Target, a TetR-like C-terminal domain-containing protein from Streptomyces: MELEDTGDLRHDLVDYLVVLADLLSTTTGRAMQRVIQSARENPEVALPVNRIFEQRLASLQQVVDHAVARGELPPVDGYFLAEMLTGPVHLYVSRGLHPFTRAEAERITDVVLAGPRHTAG

Starting binder: SPSEEREAEIRRLLEELRDLIEEEKRRGGDEGEDEEEEEEIAELDLILADARQFFSDEDNEDDYIIAEIMLRNAIERLESR

Backbone model:
Amino acid sequence: MELEDTGDLRHDLVDYLVVLADLLSTTTGRAMQRVIQSARENPEVALPVNRIFEQRLASLQQVVDHAVARGELPPVDGYFLAEMLTGPVHLYVSRGLHPFTRAEAERITDVVLAGPRHTAG
Amino acid sequence: SPSEEREAEIRRLLEELRDLIEEEKRRGGDEGEDEEEEEEIAELDLILADARQFFSDEDNEDDYIIAEIMLRNAIERLESR
Repeated sequence: MELEDTGDLRHDLVDYLVVLADLLSTTTGRAMQRVIQSARENPEVALPVNRIFEQRLASLQQVVDHAVARGELPPVDGYFLAEMLTGPVHLYVSRGLHPFTRAEAERITDVVLAGPRHTAG
Repeated sequence: SPSEEREAEIRRLLEELRDLIEEEKRRGGDEGEDEEEEEEIAELDLILADARQFFSDEDNEDDYIIAEIMLRNAIERLESR
């Protein structure tokens, strides 16, 4: 799964969240998530899981940092912003009550981006 | 590249899992009281149905490592029945 940096931050983040939710929602994706959740009890899982999360967070941080450099966002902790973006997707999908749609990705992205824009003034 | 070797191992594990699932379907056809087992087999069958597309879209080596562990766990679970 790749994160694209088109220069349109909101679009790129929304697309990424939709792809992430689709991945997590497949039968294979859910089975892989169960392995990933075992990382605390299974050292052979822990290292690759850590690398996956670090790579995803670094990619999101890079896109956010580029947007800050463009002036699209004020300076922010890109790592923390990336965690705030992806955490709700995992929770939403794990509940399994409703399909995760692009509208939900937009809502999450808009809420998360509003925080830095408001507090930085 | 390790990714080609990983992909070959994933294909081998998928074929082994398919064979085990078909064997379990033959054994389980007479017992209608193993709902949890039937649900597990159905889940694994769905994994097989979409697995080639799923793995062909992934080029991250660590995702393939997780997938390999997932498949080995499934195989081990079926073999212990």

All structures and effects here are computed predictions, and none has been confirmed by experiment.

## Step 1: position 50

Problem: Binder Asp50, in helix 2, hydrogen-bonds to target Thr28. Is mutating aspartate 50 to serine predicted to give tighter binding than the starting design?

Solution: No, far weaker binding, with no reliable pose. Serine may be too short to keep that bond. Only improvements are carried forward, so the starting design remains the current lead.

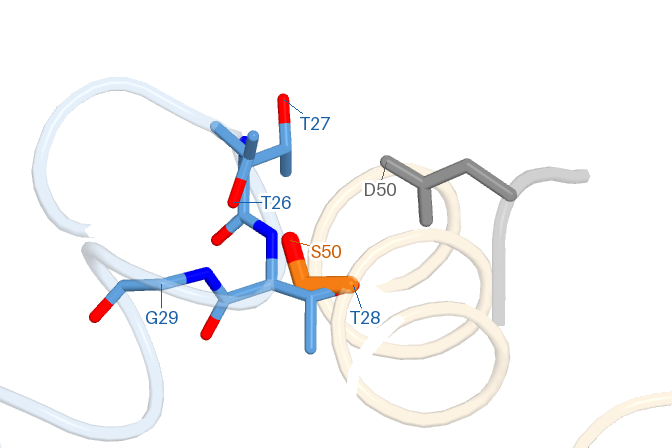
Aspartate 50 to serine, overlaid on the earlier pose near target Thr28, with the old side chain gray, the new one orange and target residues blue. Each close-up shows one of several predicted models, with close polar atoms joined by dashes; some don't hold up in repeat predictions, and the text doesn't count them.

## Step 2: positions 54 and 66

Problem: Binder Phe54 rests on target Met32, and Ile66, in helix 3, on target Met32, Val35, Ile36 and Pro48. Would phenylalanine 54 to leucine with isoleucine 66 to tryptophan leave binding unaffected?

Solution: No, predicted binding would drop, and the placement becomes uncertain. Losing one ring or crowding in another could each disturb this hydrophobic patch.

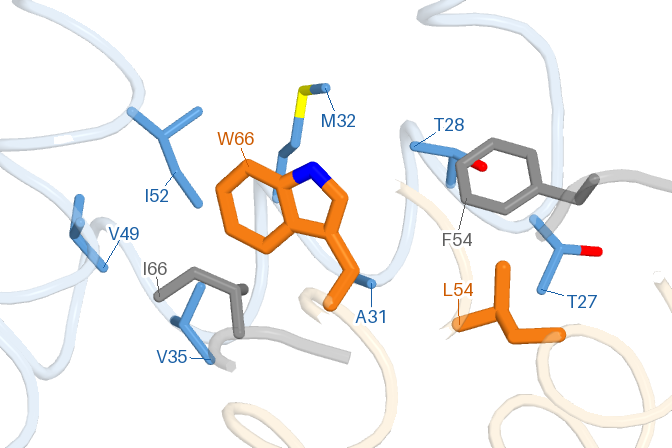
Phenylalanine 54 to leucine and isoleucine 66 to tryptophan, near target Met32 and Val35.

## Step 3: positions 55 and 59

Problem: Binder Phe55 and loop residue Asp59 have no lasting target contact. How do phenylalanine 55 to leucine and aspartate 59 to isoleucine affect complex formation?

Solution: It is predicted to be strongly disfavoured, with no dependable pose. The contacts do not explain this, though the binder's own shape may suffer.

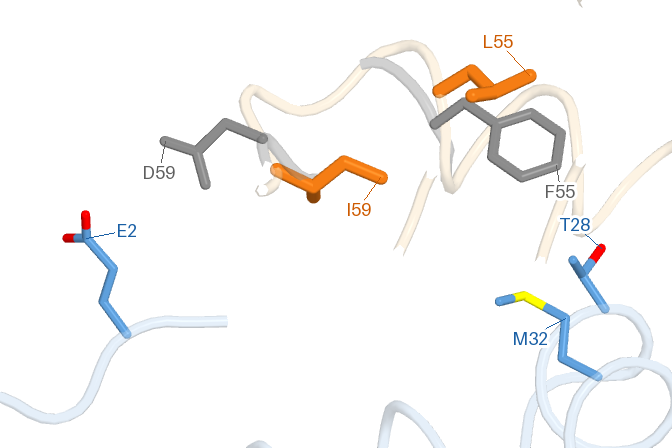
Phenylalanine 55 to leucine and aspartate 59 to isoleucine, overlaid on the earlier pose near target Thr28 and Met32.

## Step 4: positions 54 and 70

Problem: Binder Phe54 touches target Met32, while Met70, in helix 3, covers target Thr28, Ala31, Met32 and Val35. Do phenylalanine 54 to leucine and methionine 70 to proline leave binding unchanged?

Solution: No, modelled binding falls steeply and no convincing pose emerges. Proline lacks the backbone hydrogen a helix needs and may distort helix 3, though Leu54 could also contribute.

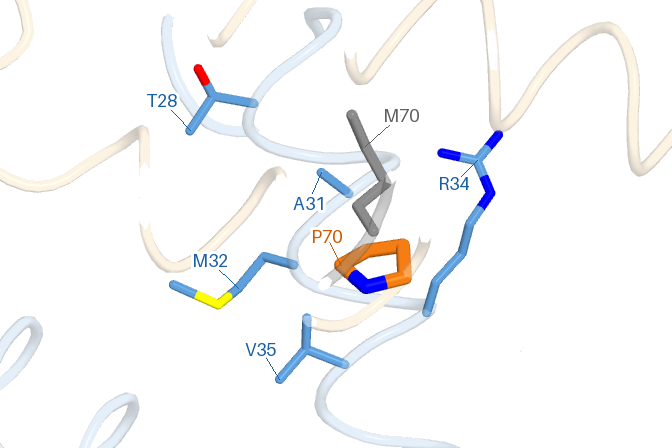
Methionine 70 to proline, near target Ala31, Met32 and Val35.

## Step 5: position 54

Problem: Binder Phe54 leans against target Met32. With phenylalanine 54 to valine alone, is the design expected to keep, gain or lose binding?

Solution: It is expected to lose a great deal, and its position is unresolved. In the starting arrangement, a small side chain probably cannot replace the ring against the methionine.

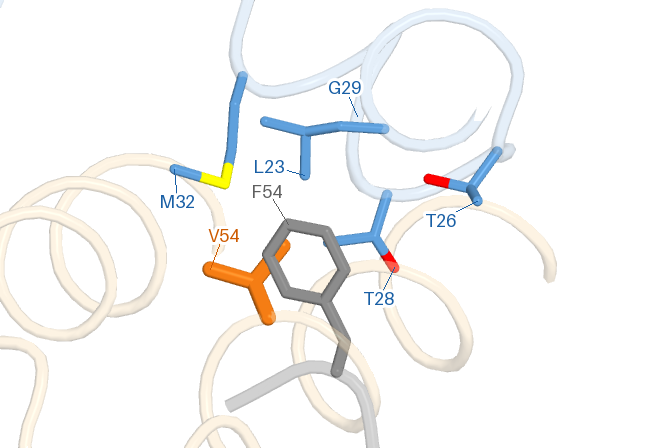
Phenylalanine 54 to valine, overlaid on the earlier pose near target Met32.

## Step 6: positions 47 and 66

Problem: Binder Ile47, in helix 2, meets target Thr27 and Ala31, and Ile66 sits in the patch around target Val35. Do isoleucine 47 to leucine and isoleucine 66 to threonine tighten binding?

Solution: No, predicted binding is much weaker, without a trustworthy pose. A hydroxyl among hydrophobic neighbours is a plausible cost, but the mutations cannot be separated.

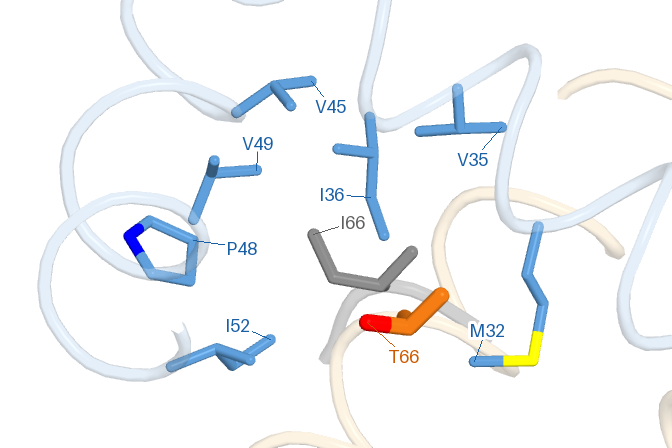
Isoleucine 66 to threonine, overlaid on the earlier pose near target Val35, Ile36 and Pro48.

## Step 7: positions 53 and 64

Problem: Neither binder Gln53, in helix 2, nor Tyr64, in helix 3, steadily touches the target. Is it true that glutamine 53 to threonine with tyrosine 64 to histidine would leave binding unaffected?

Solution: No, computed binding would rise, and both mutations enter the current lead. Thr53 meets target Thr27 and Thr28, while His64 has no steady contact. The binder shifts: its Leu46 and Ile47 leave target Thr27, and its Asp50 takes over from Glu43 in the salt bridge to target Arg34. Compact threonine may let helix 2 settle better, although neither mutation is tested alone.

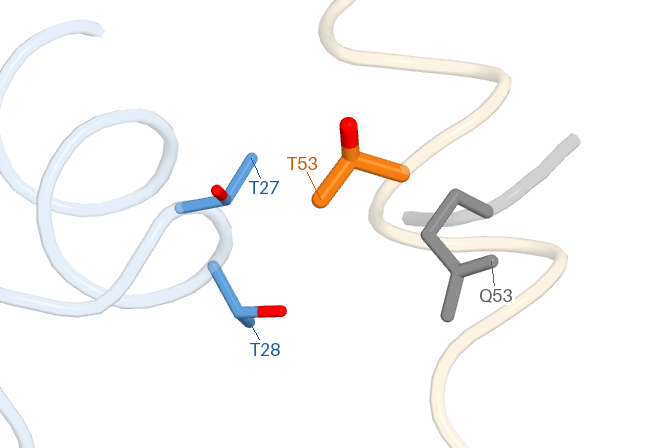
Glutamine 53 to threonine beside target Thr27 and Thr28, with the old binder overlaid on the new pose.

## Step 8: position 63

Problem: Binder Asp63, in helix 3, only grazes target Thr28, Met32 and Ile52. What does aspartate 63 to tryptophan do to complex formation?

Solution: Complex formation is predicted to be favoured, and Trp63 is carried forward. It lies against target Met32 and Ile52, while binder Glu58 gains contact with target Thr28 and Met32. A broad ring probably covers this hydrophobic surface better than a short, charged side chain that prefers water.

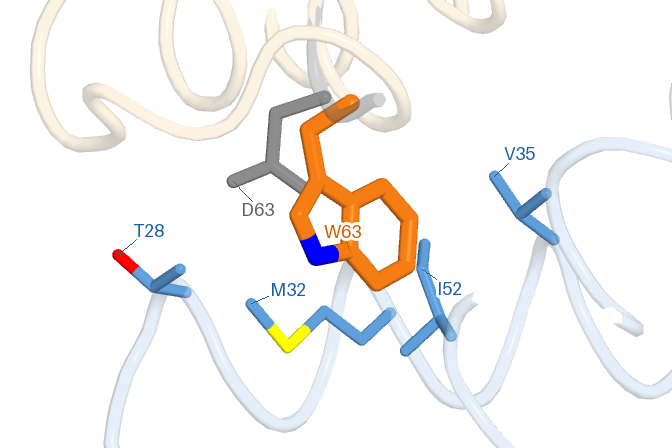
Aspartate 63 to tryptophan, near target Met32 and Ile52.

## Step 9: position 58

Problem: Binder Glu58, in the loop between helices 2 and 3, now touches target Thr28 and Met32. Does glutamate 58 to valine leave binding unchanged?

Solution: No, predicted binding goes down sharply. The binder adopts a different pose, with Val58 against target Ile52. This particular lead may rely on glutamate's longer reach to hold its place.

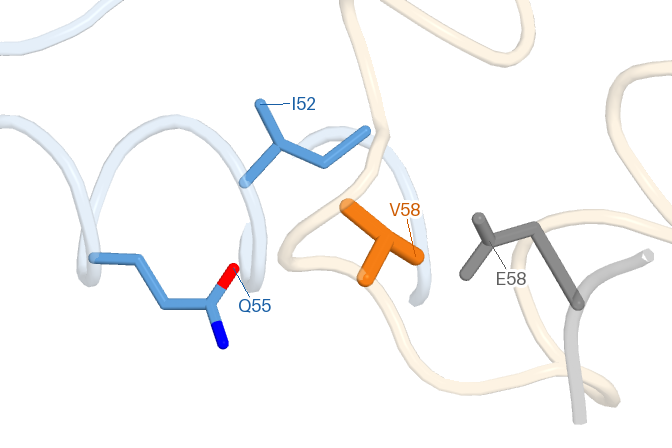
Glutamate 58 to valine near target Ile52 and Gln55, with the old binder overlaid on the new pose.

## Step 10: position 50

Problem: Binder Asp50 now touches target Ala31 and pairs with target Arg34. Should aspartate 50 to serine keep, gain or lose binding here?

Solution: A large loss is predicted. Ser50 hardly reaches either residue, and binder Glu58 leaves target Thr28. The salt bridge disappears, apparently with nothing to compensate.

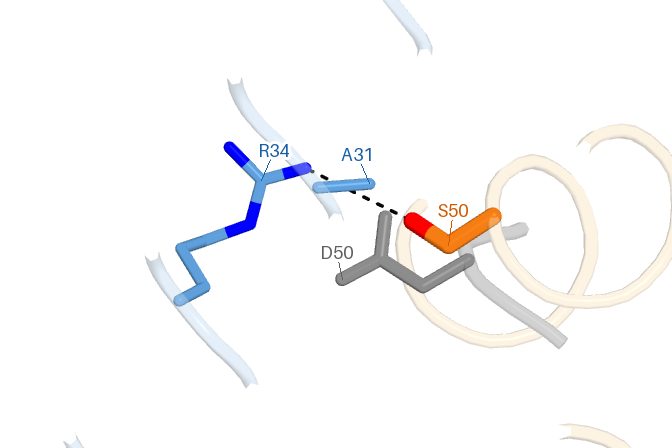
Aspartate 50 to serine, near target Ala31 and Arg34.

## Step 11: positions 50, 54, 67 and 70

Problem: Binder Asp50 pairs with target Arg34, Phe54 covers target Ala31, Met32 and Val35, Ala67 has no steady contact, and Met70 touches target Val35. Do aspartate 50 to serine, phenylalanine 54 to valine, alanine 67 to isoleucine and methionine 70 to valine together bind more tightly than the current lead?

Solution: Yes, more tightly in the prediction, and all four are kept. Ser50 sits against target Ala31 and Arg34, Val54 against Ala31 and Met32, and Val70 against Ser38 and Ala39, while Ile67 just brushes Val35. Binder Ile47 gains target Ser38, and binder Asp57 gains target Thr28.

Ser50 and Val54 each did badly alone in earlier designs. Shrinking several side chains together may let the helices seat in a way that no single mutation allows.

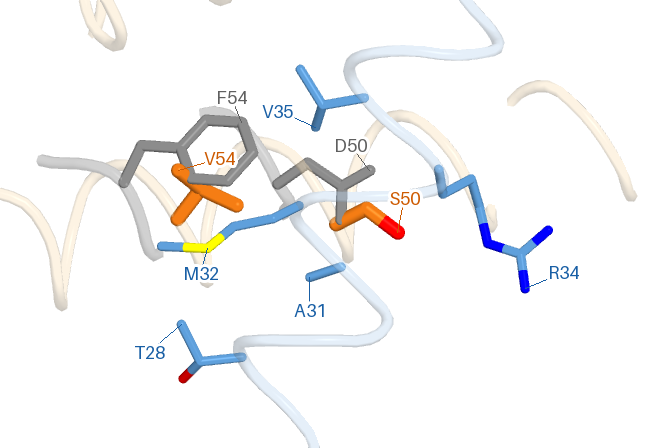
Phenylalanine 54 to valine and aspartate 50 to serine, near target Ala31, Met32 and Arg34.

## Step 12: positions 58 and 81

Problem: Binder Glu58 now touches only target Met32, and the terminal Arg81 has no lasting contact. Would glutamate 58 to valine with arginine 81 to leucine leave binding unaffected?

Solution: Yes, essentially unaffected as modelled, so neither is adopted. Val58 keeps the Met32 contact and Leu81 stays free. Unlike the lead in step 9, this one may be anchored well enough elsewhere to tolerate valine.

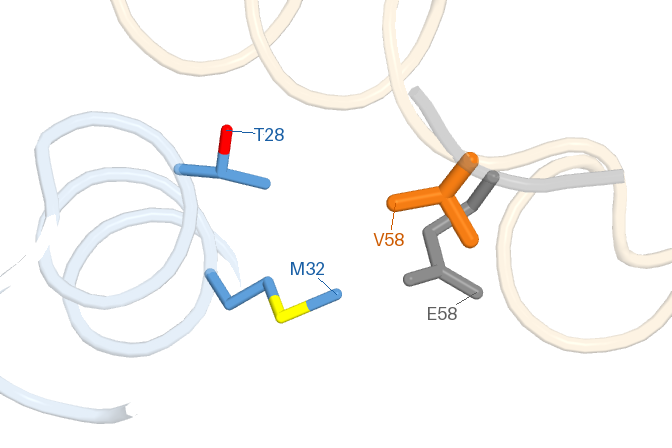
Glutamate 58 to valine, near target Thr28 and Met32.

## Step 13: position 23

Problem: Binder Glu23, in helix 1, makes no steady target contact. What is the outcome of glutamate 23 to arginine for complex formation?

Solution: It is predicted to be about the same, and the current lead stands. Arg23 is also away from the target, which probably explains why reversing the charge matters little.

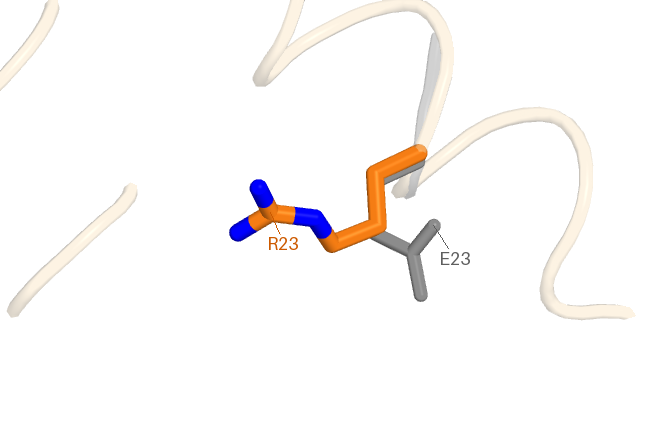
Glutamate 23 to arginine, with no target residue close enough to show.

## Step 14: positions 50, 51, 58 and 66

Problem: Binder Ser50 contacts target Ala31 and Arg34, Ala51 skims target Val35, Glu58 meets target Met32, and Ile66 rests on target Pro48 and Val49. Do serine 50 to threonine, alanine 51 to leucine, glutamate 58 to serine and isoleucine 66 to glutamine leave binding unchanged?

Solution: No, computed binding plunges, and no pose is reliable. Added bulk at 50 and 51 could crowd the target helix, and polar glutamine suits a hydrophobic patch poorly, but the cause is not isolated.

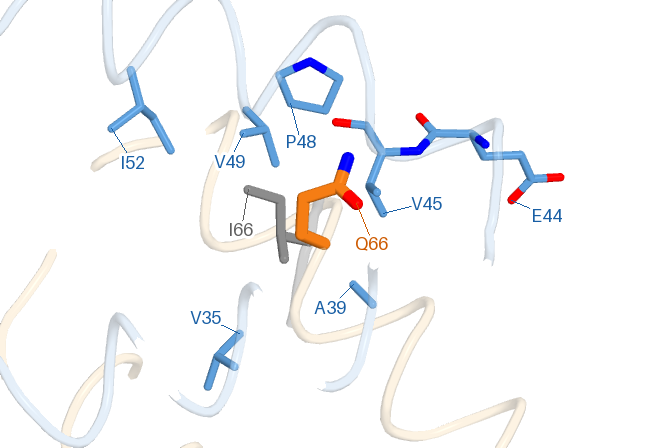
Isoleucine 66 to glutamine, overlaid on the earlier pose near target Pro48 and Val49.

## Step 15: position 54

Problem: Binder Val54 fits against target Ala31 and Met32. Is the valine 54 to histidine variant expected to keep, gain or lose binding?

Solution: It is expected to lose heavily. His54 touches target Leu23, Thr28 and Met32 and hydrogen-bonds to Thr26, but the binder shifts, giving up contacts with target Arg34 and Ser38. The larger, polar ring seems to unseat helix 2, costing more than the new hydrogen bonds repay.

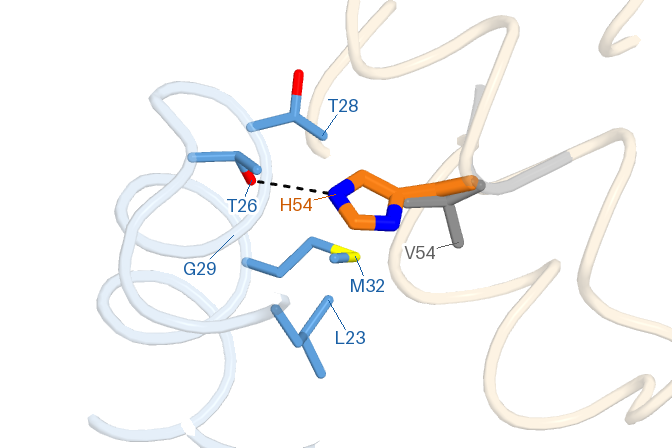
Valine 54 to histidine near target Leu23, Thr26 and Met32, with the old binder overlaid on the new pose.

## Step 16: positions 47, 54, 57 and 62

Problem: Binder Ile47 touches target Ser38, Val54 meets target Ala31 and Met32, Asp57 hydrogen-bonds to target Thr28, and Asp62 forms a salt bridge with target Arg51. Do isoleucine 47 to valine, valine 54 to isoleucine, aspartate 57 to isoleucine and aspartate 62 to glutamate tighten binding?

Solution: No, predicted binding is weaker. Glu62 keeps the salt bridge and Ile54 adds target Val35, but Val47 scarcely reaches Ser38 and Ile57 cannot make the side-chain hydrogen bond. Those losses may outweigh the gains.

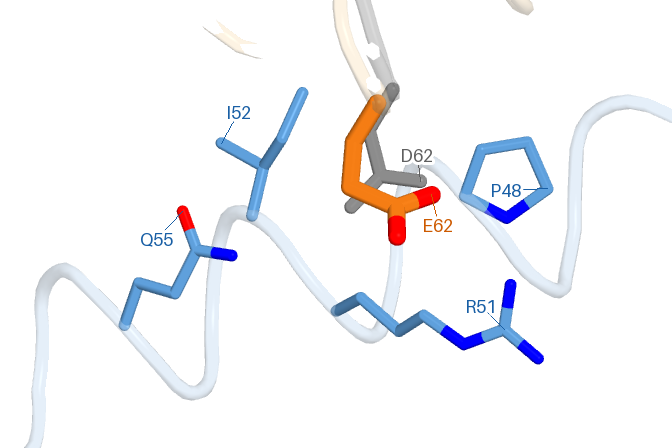
Aspartate 62 to glutamate, near target Pro48, Arg51 and Ile52.

## Step 17: positions 53, 63, 69 and 70

Problem: Binder Thr53 touches target Thr28 and Ala31, and Trp63 spans target Met32, Val35, Ile36 and Ile52. Binder Ile69 meets target Asn42, Glu44 and Val45, and Val70 meets target Ser38 and Ala39. Would threonine 53 to serine, tryptophan 63 to isoleucine, isoleucine 69 to methionine and valine 70 to methionine leave binding unaffected?

Solution: No, modelled binding would drop markedly. Ser53 loses its contacts, Ile63 retains only target Ile52, and both methionines reach target Val35 as the binder slides toward its starting arrangement. Losing tryptophan's broad coverage is probably part of the cost.

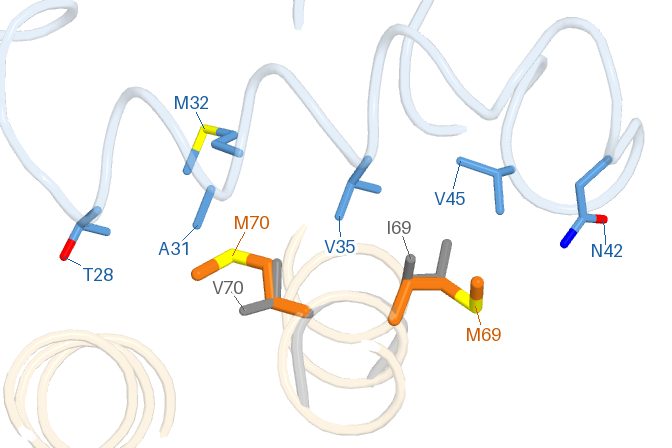
Valine 70 to methionine and isoleucine 69 to methionine near target Met32, Val35 and Val45, with the old binder overlaid on the new pose.

## Step 18: positions 54 and 66

Problem: Binder Val54 contacts target Ala31 and Met32, and Ile66 contacts target Pro48 and Val49. How do valine 54 to alanine and isoleucine 66 to valine affect complex formation?

Solution: It is predicted to be disfavoured. Ala54 makes only glancing contact, and Val66 loses target Val49. Trimming both probably leaves gaps in the hydrophobic packing.

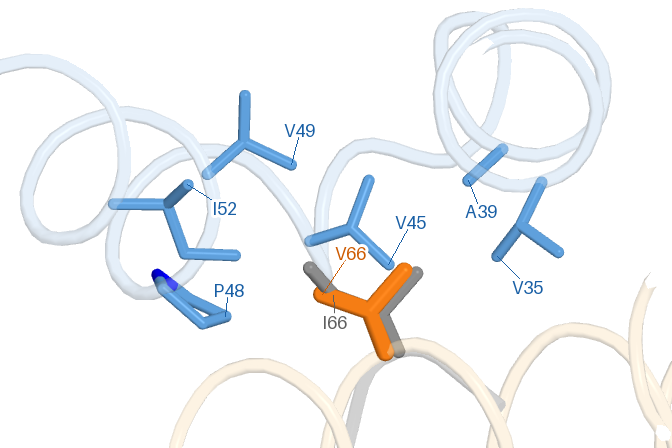
Isoleucine 66 to valine, near target Pro48 and Val49.

## Step 19: positions 46 and 56

Problem: In helix 2, binder Leu46 lies against target Arg34, and Ser56 has no steady contact. Do leucine 46 to alanine and serine 56 to asparagine leave binding unchanged?

Solution: Yes, predicted binding is roughly unchanged, and neither is kept. Ala46 still touches Arg34, Asn56 stays free, and binder Asn73 gains a hydrogen bond to target Asn42. Leucine's bulk appears dispensable here.

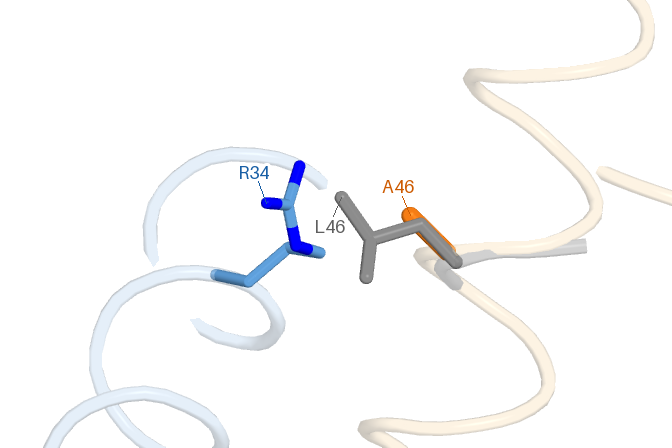
Leucine 46 to alanine, beside target Arg34.

## What the predictions favor

The best design comes from step 11 and carries the mutations of steps 7, 8 and 11. Its modelled interface is confident, and its predicted binding far exceeds the starting design's.

Final binder: SPSEEREAEIRRLLEELRDLIEEEKRRGGDEGEDEEEEEEIAELDLILASARTVFSDEDNEDWHIIIEIVLRNAIERLESR

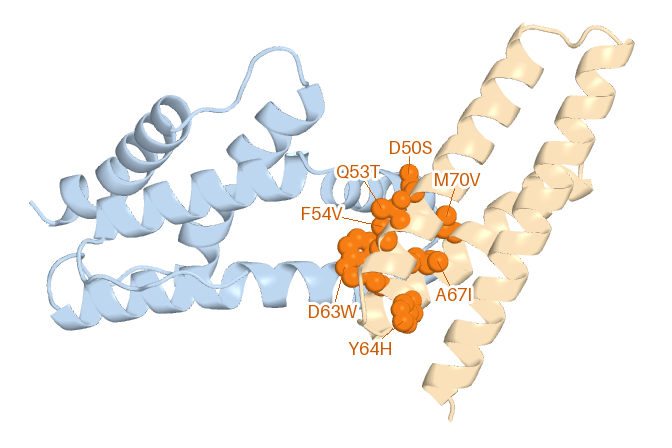
The final complex, with the target pale blue, the binder pale orange and the mutated side chains as orange spheres.

The predictions favor hydrophobic coverage from binder helix 3: a large aromatic at 63 over target Met32, Val35, Ile36 and Ile52, isoleucine at 66 on target Pro48 and Val49, and branched side chains at 69 and 70 near target Val45 and Ala39. Along helix 2 they favor Ile47 against target Ser38 and compact residues at 50, 53 and 54 against the helix bearing target Ala31. Ser50 and Val54 are favored only in combination with the mutations at 67 and 70.

Two polar contacts complete the interface: binder Asp57 hydrogen-bonds to target Thr28, and an acidic residue at 62 pairs with target Arg51. Binder positions 23, 46, 56 and 81 appear tolerant.

The predictions argue against histidine at 54 and against removing Asp50 without repacking its surroundings. On the weaker evidence of combined mutations, they also discourage proline at 70, shrinking Trp63, and polar, smaller or much larger residues at 66.